The starting design was a helical minibinder of 93 residues, set against a surface made mostly of loops on a DUF2237 domain-containing protein.

Starting design: LEEYLERVVELLEDEENEVSDEEFERFLEEFVERFRRVVDYLPERELEEFLRKLEQFLEQFQIQSPRQRRRWRAAQRVEYILHRLLRARRRRQ

Target: MTTATIQRNVLGEPLEPCSESPLTGFTRSGSCETGPQDLGSHTVCARVTREFLEFSQRQGNDLITPQPAYGFPGLKPGDQWCLCAARWQEAFEAGVAPRVVMRATHARALDIVRLSDLKAHAADLS

Predicted starting complex, target first:
């Protein structure tokens, strides 16, 4: 693992881990780190709900179905995952956005989602 | 194209395969080249669905070893390249 530069969350602080079990992140570090190759902007650390998981499955982002061959048990309500910022925004516009962990949400999420919308869904208060 | 995705999945899942990382990288180069040859001729919907399957696999795969991590990262780079190839087709059409 290479951490040459400290990545920052939407609060301007060092990015905190999102989840190591299940292991998440574009780099699979457990943190919502990002870089130029991260086309999806996997920057929003979301605490998922059943409603979100079912919505996301219908939208083509299936995170609920187990994939045993991949070691993926399927996300359960309460799990945290580094979502693509656009997928979080999509859920927000549909009224089913999950809560977010602000300290684990990368600052680059703000390229796509508004800080005020994230704050309204914060699971942790900055 | 499906056979390439199936092979990527196999080579990441099976810790006991004797394919070297160098051979895996060469396979991935062949995968990219195959996609490059067909990207203008296959229906866009089929290409999008294929990339969605690749994306889903990479999103869900749970790395359990350093070898899996290296190969998973290499496959991510391929996914990035394939998406750019499809974007370029859209601009031409």
């Amino acid at each position: 693992m290479t951490t040459a530069t400290i990545q920052r969350n939407v609060l301007g602080e060092p990015l905190e881990p999102c989840s190591e079990s299940p292991l998440t992140g574009f780099t699979r570090s457990g943190s919502c780190e990002t870089g130029p190759q991260d086309l999806g902007s996997h920057t929003v650390c979301a605490r998922v709900t059943r409603e979100f998981l079912e919505f996301s499955q219908r939208q083509g982002n299936d995170l609920i179905t187990p994939q045993p061959a991949y070691g993926f048990p399927g996300l359960k309500p309460g799990d945290q995952w580094c979502l693509c910022a656009a997928r979080w925004q999509e859920a927000f516009e549909a009224g089913v956005a999950p809560r977010v962990v602000m300290r684990a949400t990368h600052a680059r999420a703000l390229d796509i989602v508004r800080l005020s919308d994230l704050k309204a869904h914060a699971a942790d208060l900055s | 194209l499906e056979e390439y995705l199936e092979r990527v999945v196999e080579l990441l899942e099976d810790e006991e395969n004797e394919v070297s990382d160098e051979e895996f990288e060469r396979f991935l180069e062949e995968f990219v080249e195959r996609f490059r040859r067909v990207v203008d001729y296959l229906p866009e919907r089929e290409l999008e669905e294929f990339l969605r399957k690749l994306e889903q696999f990479l999103e869900q795969f749970q790395i359990q070893s350093p070898r899996q991590r290296r190969r998973w990262r290499a496959a991510q780079r391929v996914e990035y390249i394939l998406h750019r190839l499809l974007r370029a087709r859209r601009r031409r059409q």

The binder's third helix and the loop after it lay against target R28, D62, Y70, F72 and W81. Its fourth helix ran along target F26, T27 and R28 toward Q37 and L39, and its first helix reached target A69. All structures and binding changes described here were computed, and none was measured in the lab. Each mutant was made from, and compared with, the best design so far, called the reference.

## Mutant 1: Q62Y

The Q62Y mutant was predicted to lose affinity. In the binder's loop, Q62 had hydrogen-bonded to the backbones of target L23 and Y70 and rested against G71. Tyrosine may have been too bulky there, though the mutant could not be placed reliably on the target.

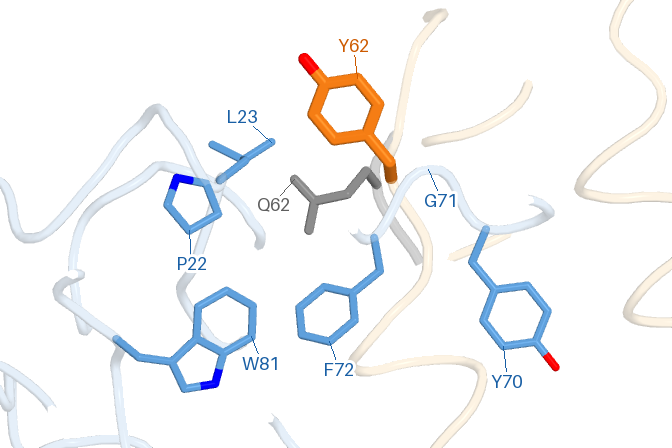
Q62Y overlaid on the reference pose, with the old side chain gray, the new one orange and target residues, including L23, Y70 and G71, blue. Here and below, any dashes link polar atoms that lie close in one sampled model; the text goes by what most predictions agree on, which may be fewer bonds.

## Mutant 2: L58W/R77N

After L58W/R77N, the modelled interface was plausibly less stable. Binder L58, in helix 3, had bonded to target R28 through its backbone, while binder R77, in helix 4, only grazed target Q37. These contacts did not explain the loss, and the new pose was uncertain.

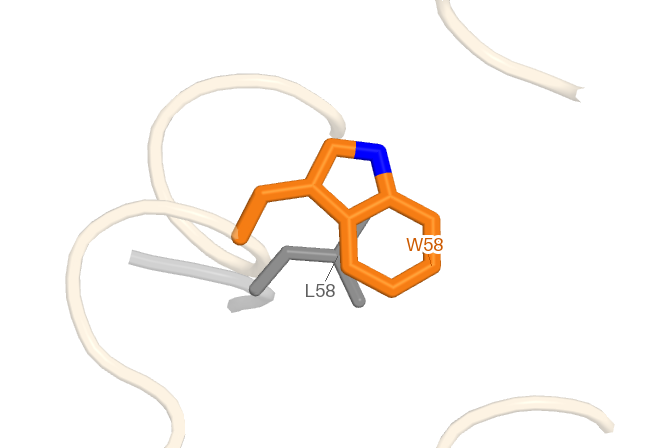
L58W, with no target residue near enough to be drawn.

## Mutant 3: Q76F

For Q76F, the predicted consequence was worse binding. Q76, in binder helix 4, had leaned on target F26 and hydrogen-bonded to its backbone. A phenylalanine side chain cannot make that bond, a possible cause of the decline, although no dependable pose emerged.

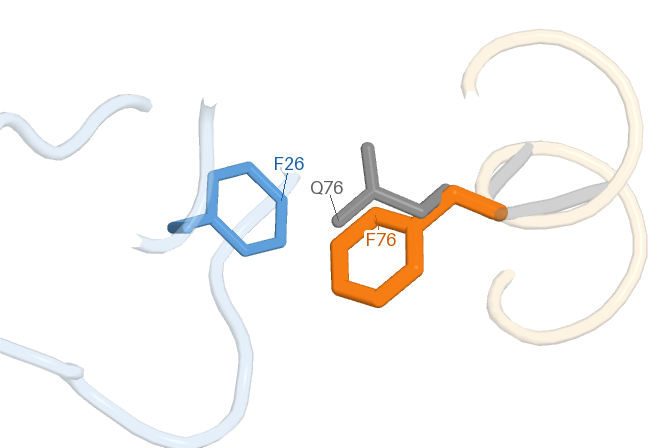
Q76F overlaid on the reference pose beside target F26.

## Mutant 4: R52N/E59H

With R52N/E59H swapped in, the design ended up a weaker binder in the prediction. In binder helix 3, R52 had made no lasting contact, whereas E59 hydrogen-bonded to target H42 and W81. That made E59H the likelier culprit, but the changes came together and the mutant's placement was unresolved.

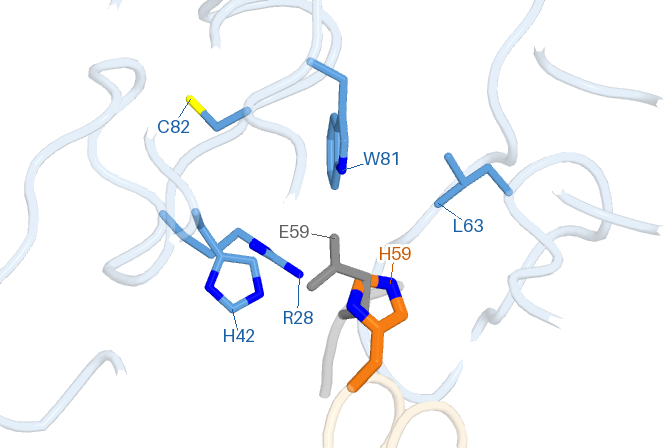
E59H among target R28, H42, L63 and W81.

## Mutant 5: E59M

Computed affinity declined with E59M. Methionine lacks the carboxylate suited to accepting hydrogen bonds from target H42 and W81. No trustworthy pose was obtained, but this lone change suggested that the polar end of binder E59 mattered.

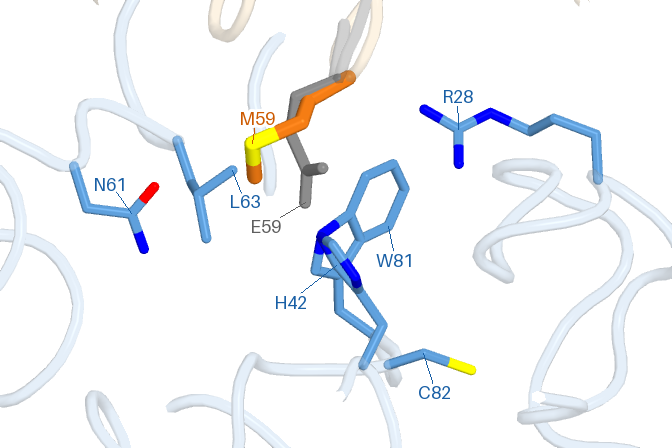
E59M overlaid on the reference pose near target R28, H42 and W81.

## Mutant 6: R69H/R73L

The R69H/R73L mutant was expected to lose affinity. In binder helix 4, R69 had hydrogen-bonded to the backbone of target T27 and R28, while binder R73 only brushed target F26 and T27. Histidine may have been too short to replace R69, but the new contacts were uncertain and neither change was tested alone.

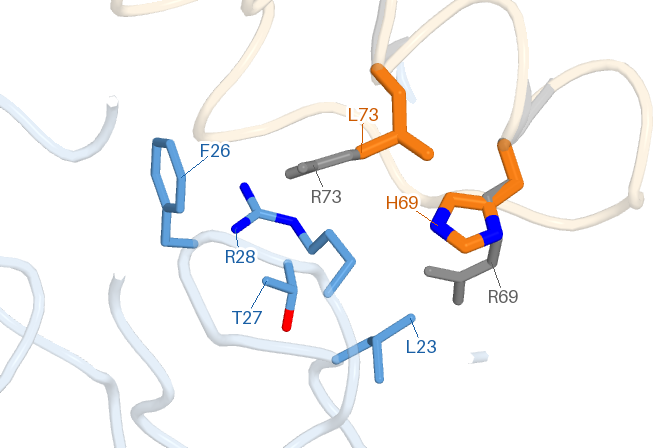
R69H/R73L overlaid on the reference pose near target F26, T27 and R28.

## Mutant 7: E13L/Y80T

The predicted interface after E13L/Y80T was plausibly less stable. Binder E13, in helix 1, had touched target A69, and binder Y80, in helix 4, had covered target Q37 and L39. Threonine offers much less packing surface than an aromatic ring, though without a settled pose the loss could not be assigned to either change.

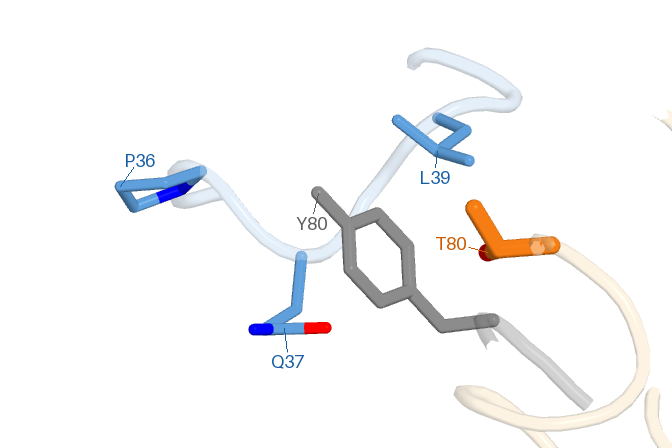
Y80T beside target P36, Q37 and L39.

## Mutant 8: F57Y

The computed effect of F57Y was that binding worsened. F57, in binder helix 3, had lain against target Y70. The added hydroxyl may have been hard to accommodate there, but the mutant's position was too uncertain to tell. The starting design remained the reference.

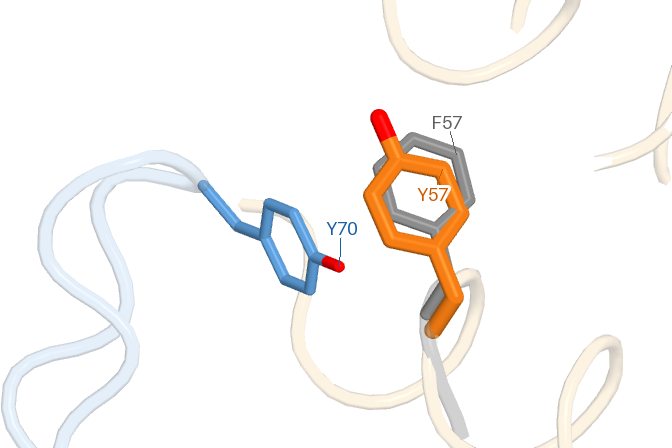
F57Y next to target Y70.

## Mutant 9: E13V

Swapping in E13V gave a far stronger predicted binder. Glutamate had packed against target A69 alone, whereas valine met both A69 and Y70. A small nonpolar side chain probably suited that methyl group and aromatic ring better than a charged one did. This mutant became the reference.

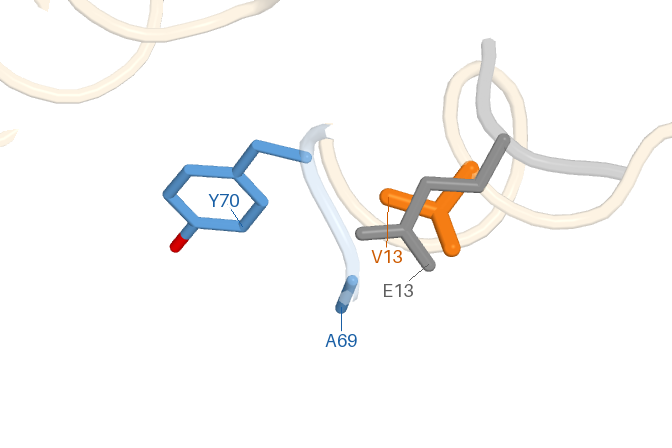
E13V beside target A69 and Y70.

## Mutant 10: F61Q/Q76R

Predicted affinity with F61Q/Q76R fell far below that of the reference. F61, in the binder's loop, had rested on target Y70, and binder Q76 had bonded to the backbone of target F26. Losing the ring, disturbing that bond, or both could have been responsible, and no reliable pose distinguished these possibilities.

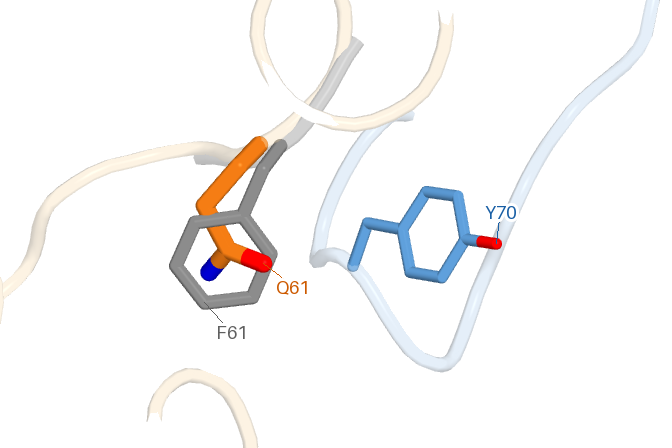
F61Q next to target Y70.

## Mutant 11: Q60V/R77E

The Q60V/R77E mutant was predicted to gain affinity. In binder helix 3, V60 gave up glutamine's hydrogen bond to the backbone of target D62 but packed against Y70 as well as F72. Binder E77, like the arginine before it, only skimmed target Q37, and binder Q62 gained contact with target P22. Nonpolar packing on the aromatic pair was a plausible explanation, though Q60V was not isolated. Both changes were carried forward.

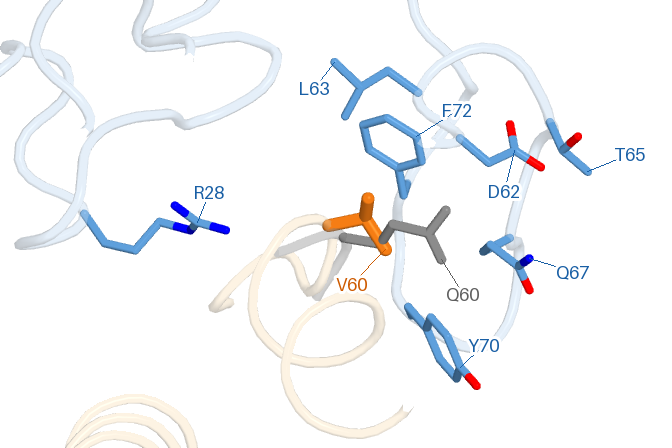
Q60V among target D62, Y70 and F72.

## Mutant 12: E59Q/Q76V

After E59Q/Q76V, the computed interface was plausibly less stable. Binder Q59 kept its backbone bond to target R28 and still touched W81, but the hydrogen bonds to target H42 and W81 disappeared. Binder V76 stayed against target F26 without bonding to its backbone. Since packing survived at both sites, the missing hydrogen bonds were the likely cost.

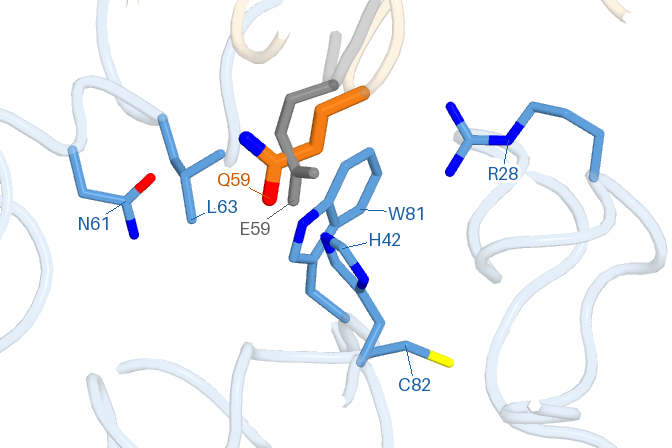
E59Q near target R28, H42 and W81.

## Mutant 13: Q62F

For Q62F, the predicted consequence was much worse binding. Binder F62 kept the backbone-to-backbone bond with target Y70 and still touched L23 and G71, but lost the bond to L23's backbone and the packing against P22 and F72. Binder W72 gained contact with target T27. Together with Q62Y, this suggested that the site preferred a slender amide to an aromatic ring.

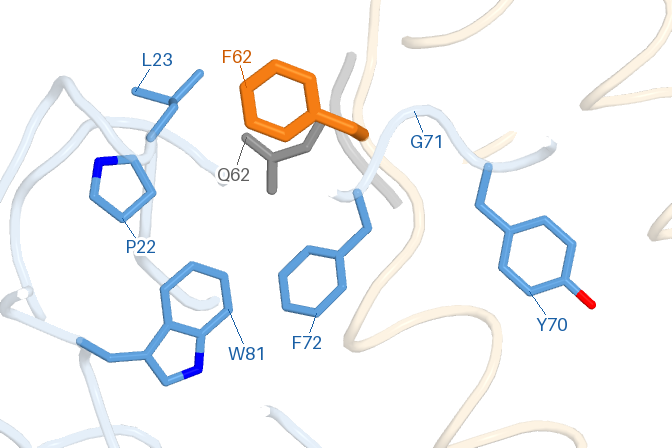
Q62F among target P22, L23, Y70, G71 and F72.

## Mutant 14: Q64R/Y80F

With Q64R/Y80F swapped in, the design was expected to bind much like the reference. Binder loop position 64 traded a glancing contact with target G71 for one with A69. Binder F80 covered target Q37 and L39 as tyrosine had, suggesting that the hydroxyl was dispensable. Neither change was kept.

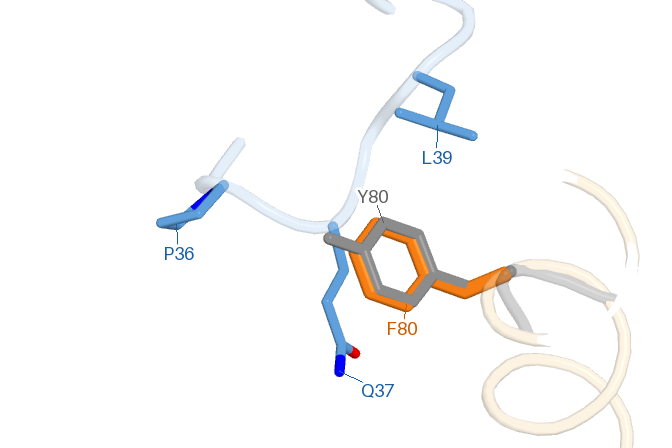
Y80F beside target P36, Q37 and L39.

## Mutant 15: V60I/Y80A

Computed affinity dropped sharply with V60I/Y80A. Binder I60 retained target Y70 and F72 and added Q67, while binder A80 scarcely reached target Q37 and L39. Elsewhere, binder W72 gained packing against target F26 and T27, and binder Q76 lost its bond to target F26. Removing the ring at position 80 seemed the likelier cause, consistent with the mutant carrying Y80T, but neither substitution was tested alone.

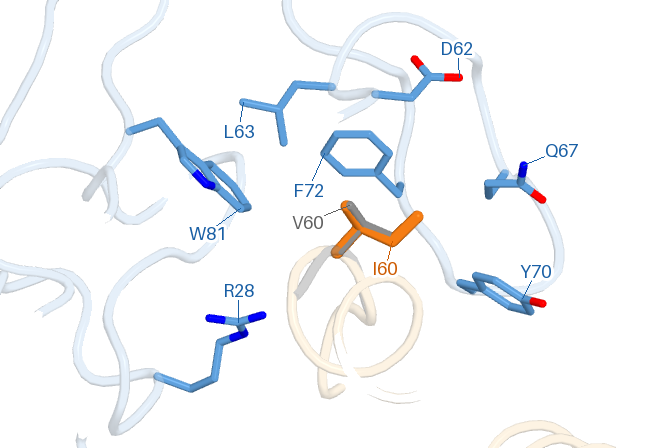
V60I among target Q67, Y70 and F72.

## Mutant 16: F61H

The F61H mutant was predicted to lose a great deal of affinity. In the reference, binder F61 lay against target Y70 and made a backbone hydrogen bond to target R28. The mutant had no convincing pose, but the result suggested that a smaller, more polar ring was a poor partner for Y70, in keeping with the mutant carrying F61Q.

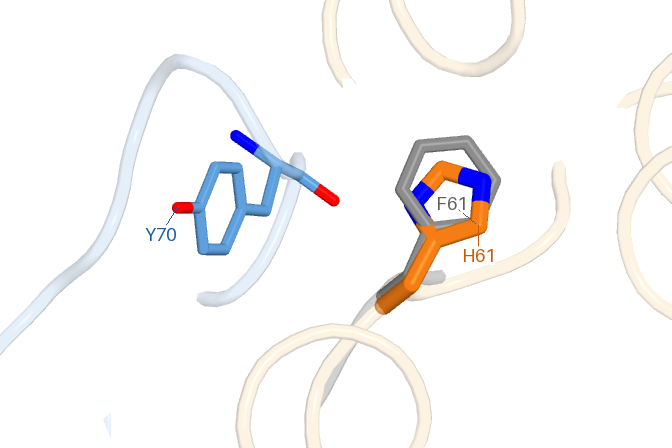
F61H next to target Y70.

## Mutant 17: F57V/R69K

The modelled interface after F57V/R69K was plausibly less stable. Binder V57 still touched target Y70, with a smaller side chain, while binder K69 lost the bonds to the backbone of target T27 and R28. Arginine's broad guanidinium group can bridge neighboring carbonyls more readily than lysine's amine, though either change could have contributed.

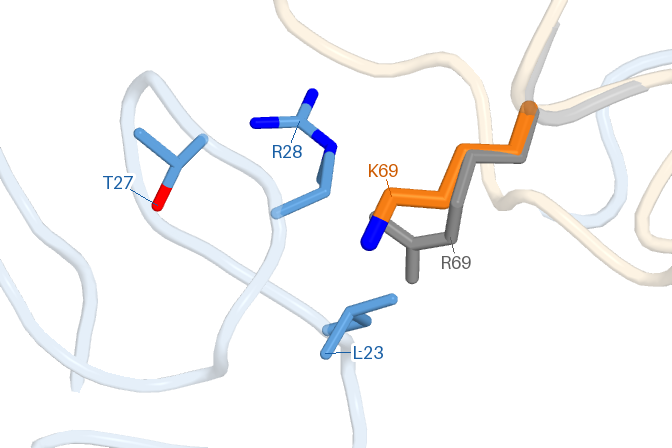
R69K near target L23, T27 and R28.

## Mutant 18: I63P/E77Y

The computed effect of I63P/E77Y was that binding improved. Binder Y77 packed against target Q37, which glutamate had hardly reached, while P63 in the binder's loop largely gave up isoleucine's contact with target R28. Binder Q62 gained a hydrogen bond to target R28 and stopped packing against P22 and L23. Binder L58 lost its backbone bond to target R28, and binder W72 and R73 settled against target T27.

Proline may have stiffened the loop and tyrosine may have added useful surface, but their contributions could not be separated. Both changes entered the reference.

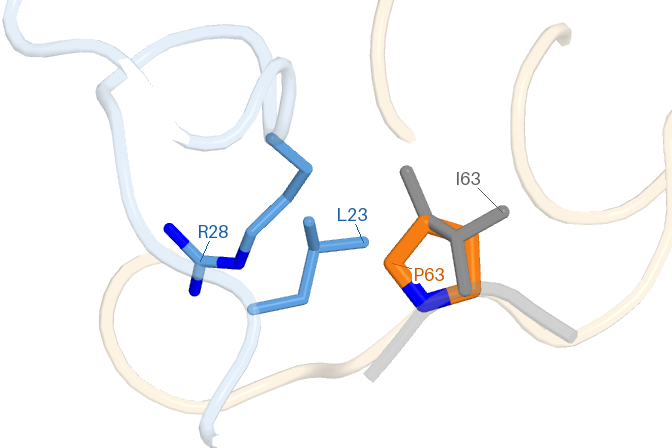
I63P near target L23 and R28.

## Mutant 19: V13Y/W72Q

Swapping in V13Y/W72Q left a far weaker predicted binder. Binder V13 had fitted against target A69 and Y70, and W72, in binder helix 4, had covered target T27 and R28. Tyrosine may have crowded the first site and glutamine underfilled the second, but no secure pose showed either effect.

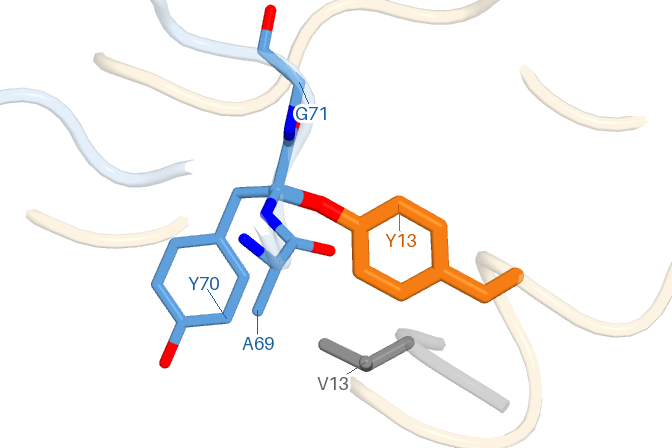
V13Y beside target A69, Y70 and G71.

## The final design and what the target favored

The best design was mutant 18, which carried E13V/Q60V/I63P/R77Y relative to the start. It was predicted to bind far better than the starting design, and its interface was modelled with confidence.

Final design: LEEYLERVVELLVDEENEVSDEEFERFLEEFVERFRRVVDYLPERELEEFLRKLEQFLEVFQPQSPRQRRRWRAAQYVEYILHRLLRARRRRQ

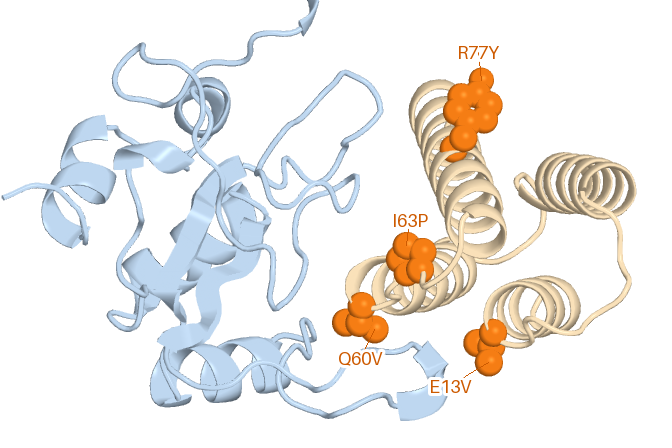
The whole final complex, with the target pale blue, the binder pale orange and the side chains that differ from the start shown as orange spheres.

The predictions favored a nonpolar cluster around target Y70, with valine at binder positions 13 and 60 and phenylalanine at 57 and 61. Along binder helix 4 they favored broad rings: W72 over target T27 and R28, tyrosine at 77 against target Q37, and tyrosine or phenylalanine at 80 over target Q37 and L39. The evidence for positions 60, 72, 77 and 80 came only from paired changes.

Elsewhere they favored specific polar groups: binder E59's carboxylate for target H42 and W81, binder Q62's amide for target R28 and the L23 backbone, and binder R69 and Q76 for the target backbone from F26 to R28. The changes to avoid, by these predictions, were aromatic rings at binder positions 62 and 76, added polarity at 57 and 61, and loss of the acid at 59. With less certainty, they also argued against replacing R69, shrinking the side chain at 72 or 80, and putting a bulky ring at 13.